Scientist: The target is antibiotic biosynthesis monooxygenase from Verrucomicrobiae bacterium.

Target sequence: MLAIIVHIKAKPDCIEPLLEALADNAKHSNQEPGCHKWEYSRRLDDPTEFAIYEIYDDADAFQAHLDSDHFKRWFAVAPTLWESKESGRYEVL

Starting minibinder: SLMTMIKQILFAILVAILMRLKDELAQMGDSPEARRRRRRIRRITNPIDYLMDELMEDWFGESEGGGELREARRARRLARLAAAQ

This is the structural model for those sequences.
């Protein structure tokens, strides 16, 4: 299985719209047949930092996520809400 | 950068158009008139999907560094566009 781990540093005045965008993406991503997990969390000692943990069947399932309407809605707004974003692709061992 | 901002604005506009057209598709019945309109709308949404994927590829290609994944996405986009013709 494929894991995606995302770290987001939010603009301080954009936390609420970022949470709304995260909630929409999580709701629909967890309904994808190829998505096993889509969870987001706020850093305990820095409320402007967020993490997303995503697990897909394979690269094709991840591509289906990127092609989805809910990912496109997310990508239309999320980059304007963060100062920075880091992500990586991982093999689930 | 200014180019990143322009791409983001363009992407947001395309998403807004796409969601409005998809809402129209969801509200249409099954009449012959609705089937013709549905086909016309898909002729609009398929190129929009292609352009949005190209814009996302620029973002992922620069920041994510996934060359193999980038080529697979490009091939898939072209296949979808060809299938819509």
């Amino acid at each position: 299985m494929l894991a995606i781990i995302v770290h987001i540093k939010a603009k301080p005045d954009c936390i609420e719209p970022l949470l709304e965008a995260l909630a929409d993406n999580a709701k629909h991503s967890n309904q994808e047949p190829g998505c096993h997990k889509w969870e987001y969390s706020r850093r305990l000692d820095d409320p402007t930092e967020f993490a997303i943990y995503e697990i897909y069947d394979d690269a094709d399932a991840f591509q289906a996520h990127l092609d989805s309407d809910h990912f496109k809605r997310w990508f239309a707004v999320a980059p304007t809400l963060w100062e920075s974003k880091e992500s990586g692709r991982y093999e689930v061992l | 950068s200014l180019m990143t901002m322009i791409k983001q604005i363009l992407f947001a506009i395309l998403v807004a158009i796409l969601m409005r057209l998809k809402d129209e598709l969801a509200q249409m019945g099954d009449s012959p008139e609705a089937r013709r309109r549905r086909r016309r709308i898909r002729r609009i949404t398929n190129p929009i999907d292609y352009l949005m994927d190209e814009l996302m590829e620029d973002w992922f290609g620069e920041s994510e560094g996934g060359g193999e994944l980038r080529e697979a996405r490009r091939a898939r986009r072209l296949a979808r566009l060809a299938a819509a013709q």

None of these binders has been made or assayed, so all structures and effects on binding are predictions.

What does A12V, in the binder's first helix, do?

Colleague: The mutant is predicted to bind more weakly. Binder Ala12 only grazes target Ala76, and with valine there is no reliable model of the complex. A branched side chain may be too bulky for this spot. The starting design remains the incumbent.

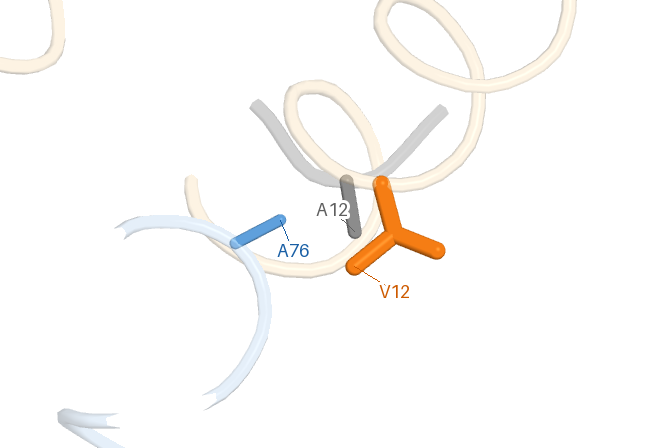
A12V near target Ala76, with the old side chain in gray, the new one in orange and the target's residues in blue. Dashes in these pictures mark polar contacts in a single prediction; a bond that most other predictions lack is treated as absent in the text.

Scientist: What about K22R, farther along that helix?

Colleague: It is expected to reduce affinity, so lysine stays. Binder Lys22 forms a salt bridge with target Asp69. Arginine keeps the positive charge, yet the mutant cannot be placed on the target with confidence, which suggests that charge alone does not satisfy this position.

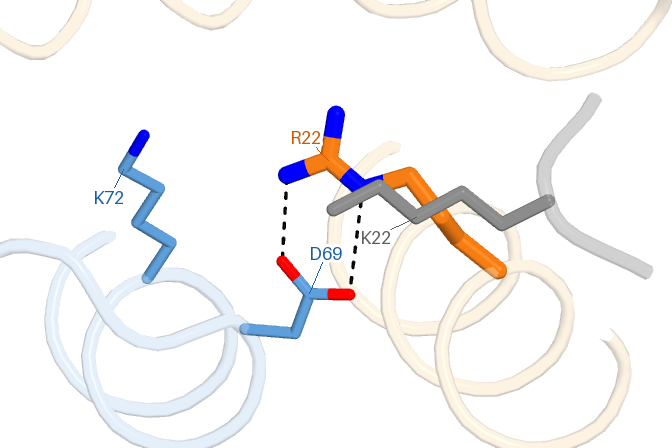
K22R shown with target Asp69 and Lys72.

Scientist: How does L18D, also in the first helix, fare?

Colleague: It is predicted to be harmless, but brings no gain and is not kept. Binder Leu18 hardly reaches target Lys72, while aspartate sits near the like charge of target Asp69. Elsewhere, binder Asp53 gains a salt bridge to target Lys72, and binder Glu64 loses its hydrogen bond to target Ser87. These changes may roughly cancel.

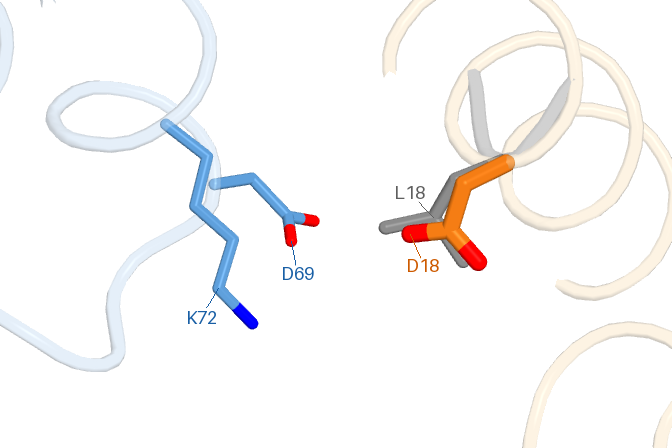
L18D shown with target Asp69 and Lys72.

Scientist: And V15M, a turn earlier?

Colleague: That mutant is expected to be a weaker binder. The binder's Val15 nestles against target Lys72, Arg73 and Ala76. Methionine is also nonpolar, but its longer chain may not fit there. That is an inference, since the mutant has no dependable bound structure.

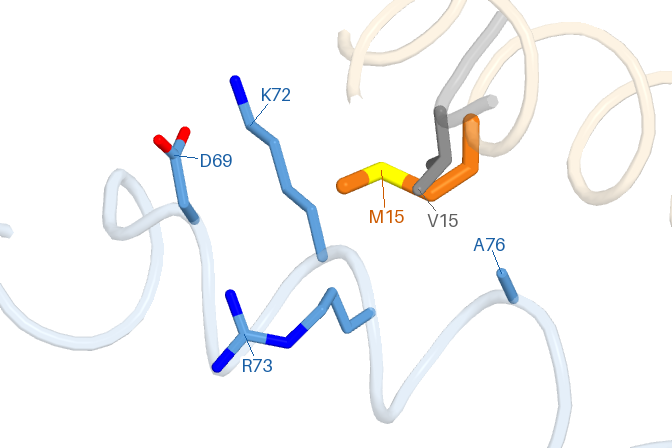
V15M among target Asp69, Lys72, Arg73 and Ala76.

Scientist: What happens with V15I at the same position?

Colleague: This too is predicted to be harmful, and its placement is again uncertain. Isoleucine keeps valine's branching and adds just one carbon. Together, these replacements suggest that the surface around target Lys72 and Ala76 leaves little room for more than valine, which stays.

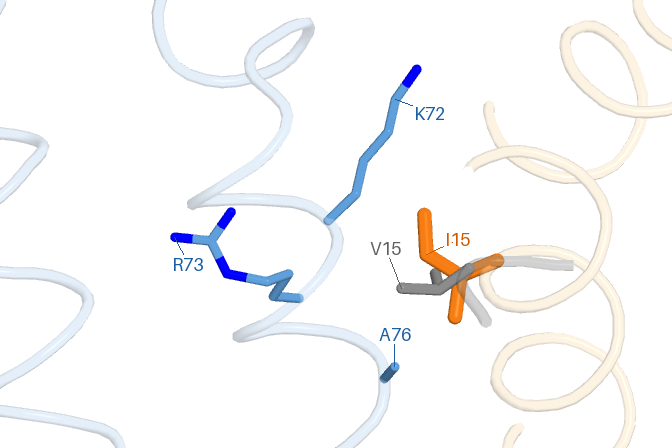
V15I beside target Lys72, Arg73 and Ala76.

Scientist: Returning to binder position 22, what does K22L do?

Colleague: It is predicted to bind far more tightly and becomes the incumbent. The salt bridge to target Asp69 disappears, and leucine only brushes that residue. Elsewhere, binder Ala12, Ile48 and Met52 gain packing against target Ala76, Lys72 and Phe71, respectively. Binder Gln8 and Val15 lose packing against target Thr80 and Arg73, and binder Asp49 loses its salt bridge to target Lys72. Leucine may favor the helix and seat it differently than lysine or arginine does, but its own contact does not explain so large a gain.

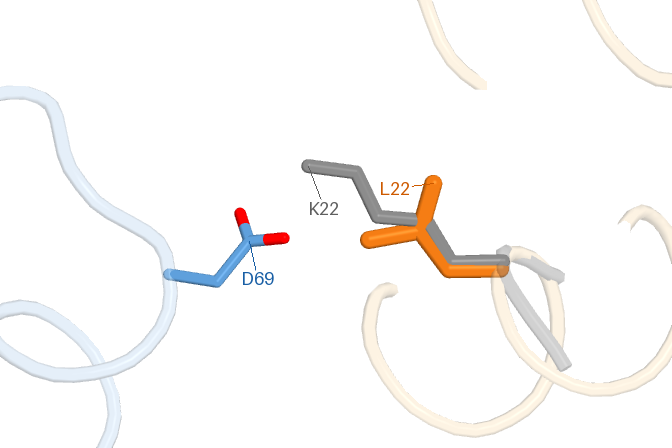
K22L next to target Asp69.

Scientist: With Leu22 carried forward, how does L69V in the third helix compare?

Colleague: Predicted binding is about the same, and the incumbent stands. Binder Leu69 rests on target Phe62, whereas the shorter valine just skims target Arg89. Binder Glu64 also loses its salt bridge to target Lys85. A smaller nonpolar side chain seems tolerable here.

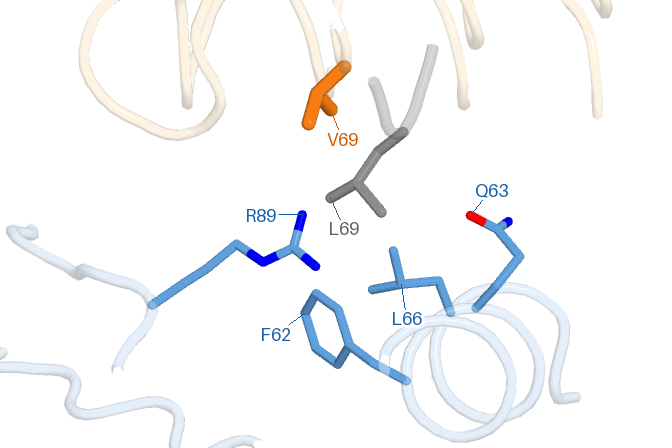
L69V with target Phe62, Gln63, Leu66 and Arg89.

Scientist: What comes of D49K, a charge reversal in the second helix?

Colleague: It is expected to reduce affinity greatly and is dropped. In the incumbent, binder Asp49 makes only marginal contact with target Lys72, and the mutant has no convincing bound arrangement. Charges act at a distance, so a new lysine could repel target Lys72 even where aspartate scarcely touches it.

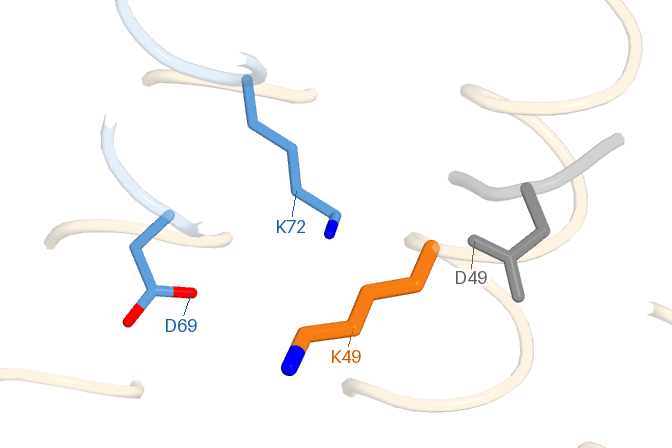
D49K overlaid on the earlier design's pose, with target Asp69 and Lys72.

Scientist: And M52L, in the same helix?

Colleague: Much weaker binding is predicted, so methionine stays. Binder Met52 lies against the rings of target Phe71 and Phe75, while the leucine mutant cannot be positioned reliably. Methionine's flexible, unbranched chain probably follows those rings in a way that forked leucine cannot.

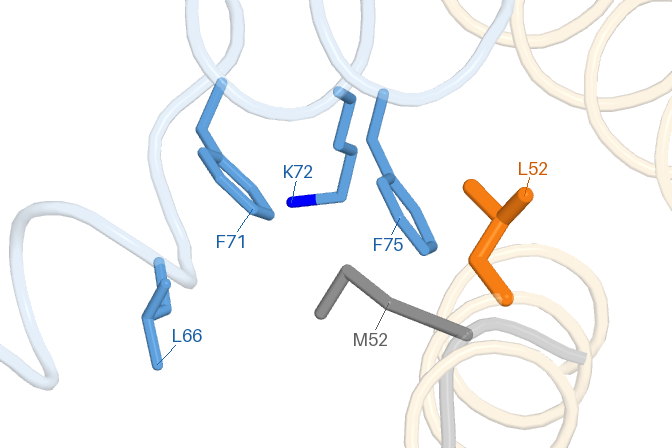
M52L overlaid on the earlier design's pose, with target Leu66, Phe71, Lys72 and Phe75.

Scientist: Back in the first helix, what does F11V do?

Colleague: The modelled interface deteriorates, and the replacement is left behind. Binder Phe11 covers target Phe75 and Ala76, but valine reaches only Ala76. Other contacts shift: binder Asp49 regains its salt bridge to target Lys72, for example, while binder Ile48 loses its packing there. The rearrangement apparently cannot make up for the missing ring.

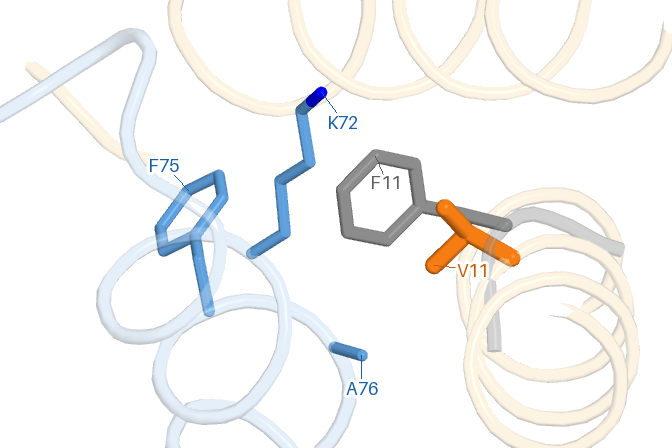
F11V facing target Lys72, Phe75 and Ala76.

Scientist: How about L55W in the second helix?

Colleague: That is predicted to be very harmful. Binder Leu55 sits against target Phe75, and tryptophan leaves no trustworthy model of the complex. Binder Phe11 and Met52 already share that target ring, so a large indole may overcrowd it. Leucine is retained.

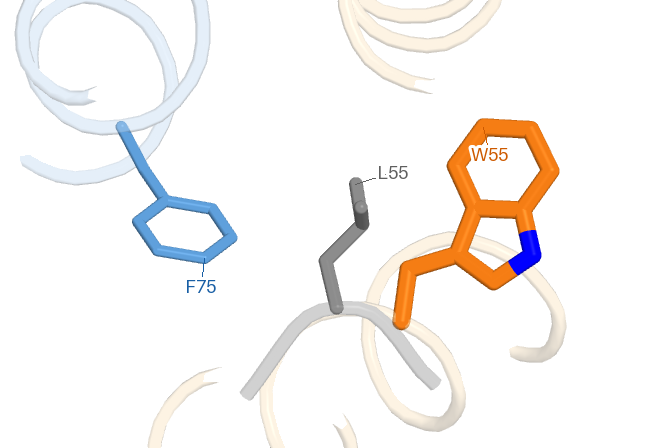
L55W beside target Phe75.

Scientist: What is the result for L69S in the third helix?

Colleague: The mutant is expected to be a far weaker binder and is set aside. Leucine offers a nonpolar surface to target Phe62, while with small, polar serine the binding mode is unresolved. Since valine is tolerated, the position seems to need some hydrophobic bulk more than leucine's exact shape.

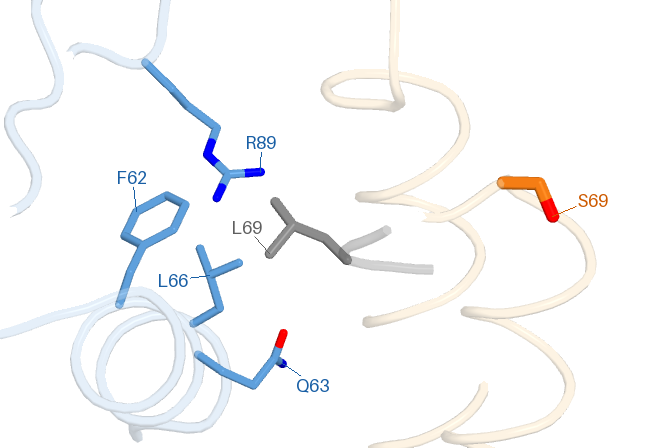
L69S overlaid on the earlier design's pose, with target Phe62, Gln63, Leu66 and Arg89.

Scientist: And W59Y, toward the end of the second helix?

Colleague: The modelled interface improves, making K22L+W59Y the incumbent. Tyrosine meets target Phe75 and Pro79, as tryptophan does. Binder Arg73 gains a salt bridge to target Asp67 and binder Met52 gains packing against target Lys72, while binder Phe60 leaves target Phe75. The smaller ring may let the helices settle more favorably while preserving the aromatic contact.

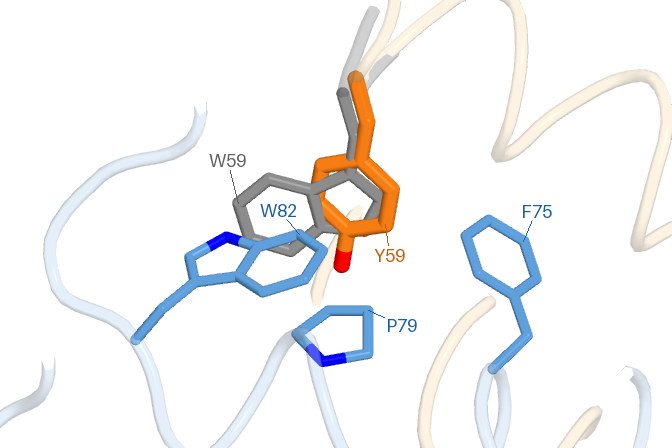
W59Y with target Phe75, Pro79 and Trp82.

Scientist: On that background, what does F11Y in the first helix do?

Colleague: Expected affinity is essentially unchanged, so phenylalanine stays. Either ring lies against target Phe75 and Ala76, and binder Met52 trades target Lys72 for Leu66. Set beside F11V, this suggests that the ring matters and the added hydroxyl makes little difference.

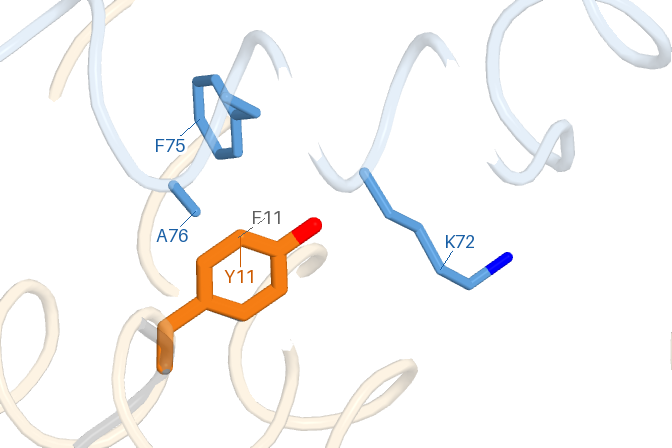
F11Y facing target Lys72, Phe75 and Ala76.

Scientist: What about Q8L, a turn earlier?

Colleague: It is predicted to bind much more weakly and is not adopted. In the incumbent, binder Gln8 hydrogen-bonds to the backbone of target Phe75 and Ala76 and leans on target Pro79 and Thr80. The mutant has no credible placement. Leucine's side chain cannot form hydrogen bonds, so it may cover polar backbone groups without offering them a partner.

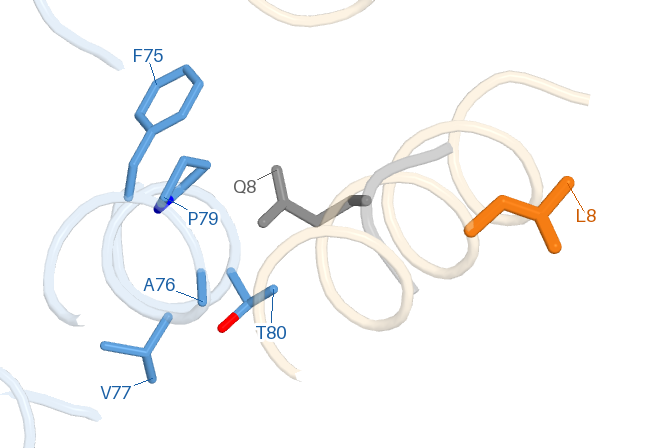
Q8L overlaid on the earlier design's pose, with target Phe75, Ala76, Val77, Pro79 and Thr80.

Scientist: How does E68L in the third helix turn out?

Colleague: It is predicted to be neutral, and the incumbent is unchanged. Binder Glu68 forms a salt bridge with target Arg89, whereas leucine finds no lasting partner. Binder Arg73 gains packing against target Gln63. Either that compensates, or the bridge contributes little, as is common for charge pairs exposed to water.

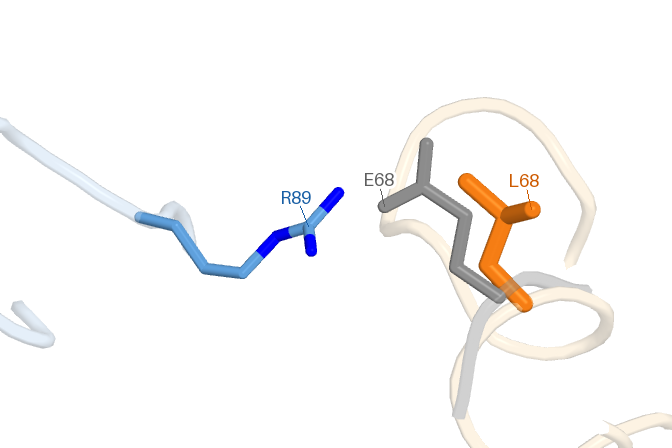
E68L shown with target Arg89.

Scientist: And Q8R, in the first helix?

Colleague: It is expected to enhance affinity and joins the incumbent. Arginine keeps the packing against target Pro79, but gives up glutamine's hydrogen bonds to the target backbone and its contact with Thr80. Binder Tyr59 now hydrogen-bonds to target Trp74 and reaches target Phe71 and Trp82, although binder Ala12, Met52 and Met56 each lose some packing. The gain may come from this new seating of Tyr59. Unlike leucine, both glutamine and arginine have a polar tip on a flexible stem, which may suit this spot.

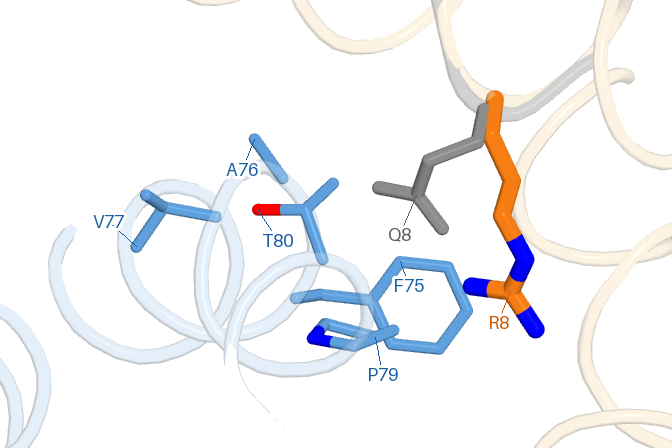
Q8R with target Phe75, Ala76, Val77, Pro79 and Thr80.

Scientist: Which design is best overall?

Colleague: It is Q8R+K22L+W59Y, which has a confidently modelled interface and is predicted to bind far more tightly than the start.

Final sequence: SLMTMIKRILFAILVAILMRLLDELAQMGDSPEARRRRRRIRRITNPIDYLMDELMEDYFGESEGGGELREARRARRLARLAAAQ

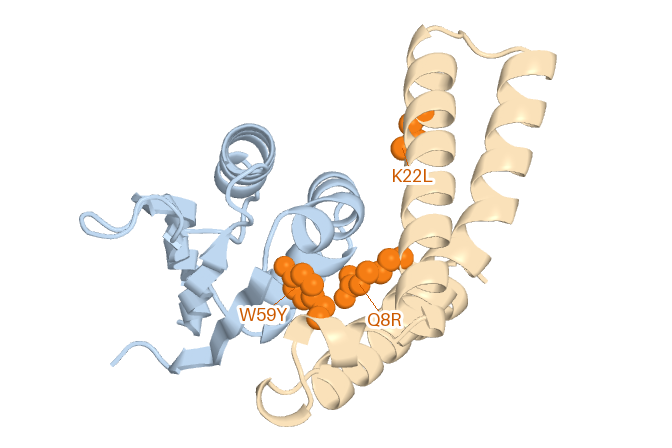
The whole final complex, with the target pale blue, the binder pale orange and the side chains that differ from the start as orange spheres.

Scientist: What does this target want from a binder?

Colleague: The predictions favor closely fitted nonpolar side chains around target Phe71, Phe75, Ala76 and Pro79. On the binder, that means an aromatic ring at 11, compact alanine and valine at 12 and 15, flexible methionine at 52, leucine at 55 and tyrosine at 59. They also prefer a long polar side chain at 8, with arginine the best of those tried, and leucine over lysine or arginine at 22.

Target Phe62 and Leu66 form another nonpolar patch, covered by binder Phe60 and Leu69, where valine can stand in for the leucine. Nearby, binder Arg73, Arg76 and Arg80 pair with target Asp67, though no mutant isolates their worth.

The predictions argue against extra bulk at binder positions 12, 15 and 55, leucine at 8 or 52, losing the ring at 11, lysine at 49 and serine at 69. They also show that a salt bridge need not be preserved: those at binder positions 22 and 68 can go without a loss of predicted affinity.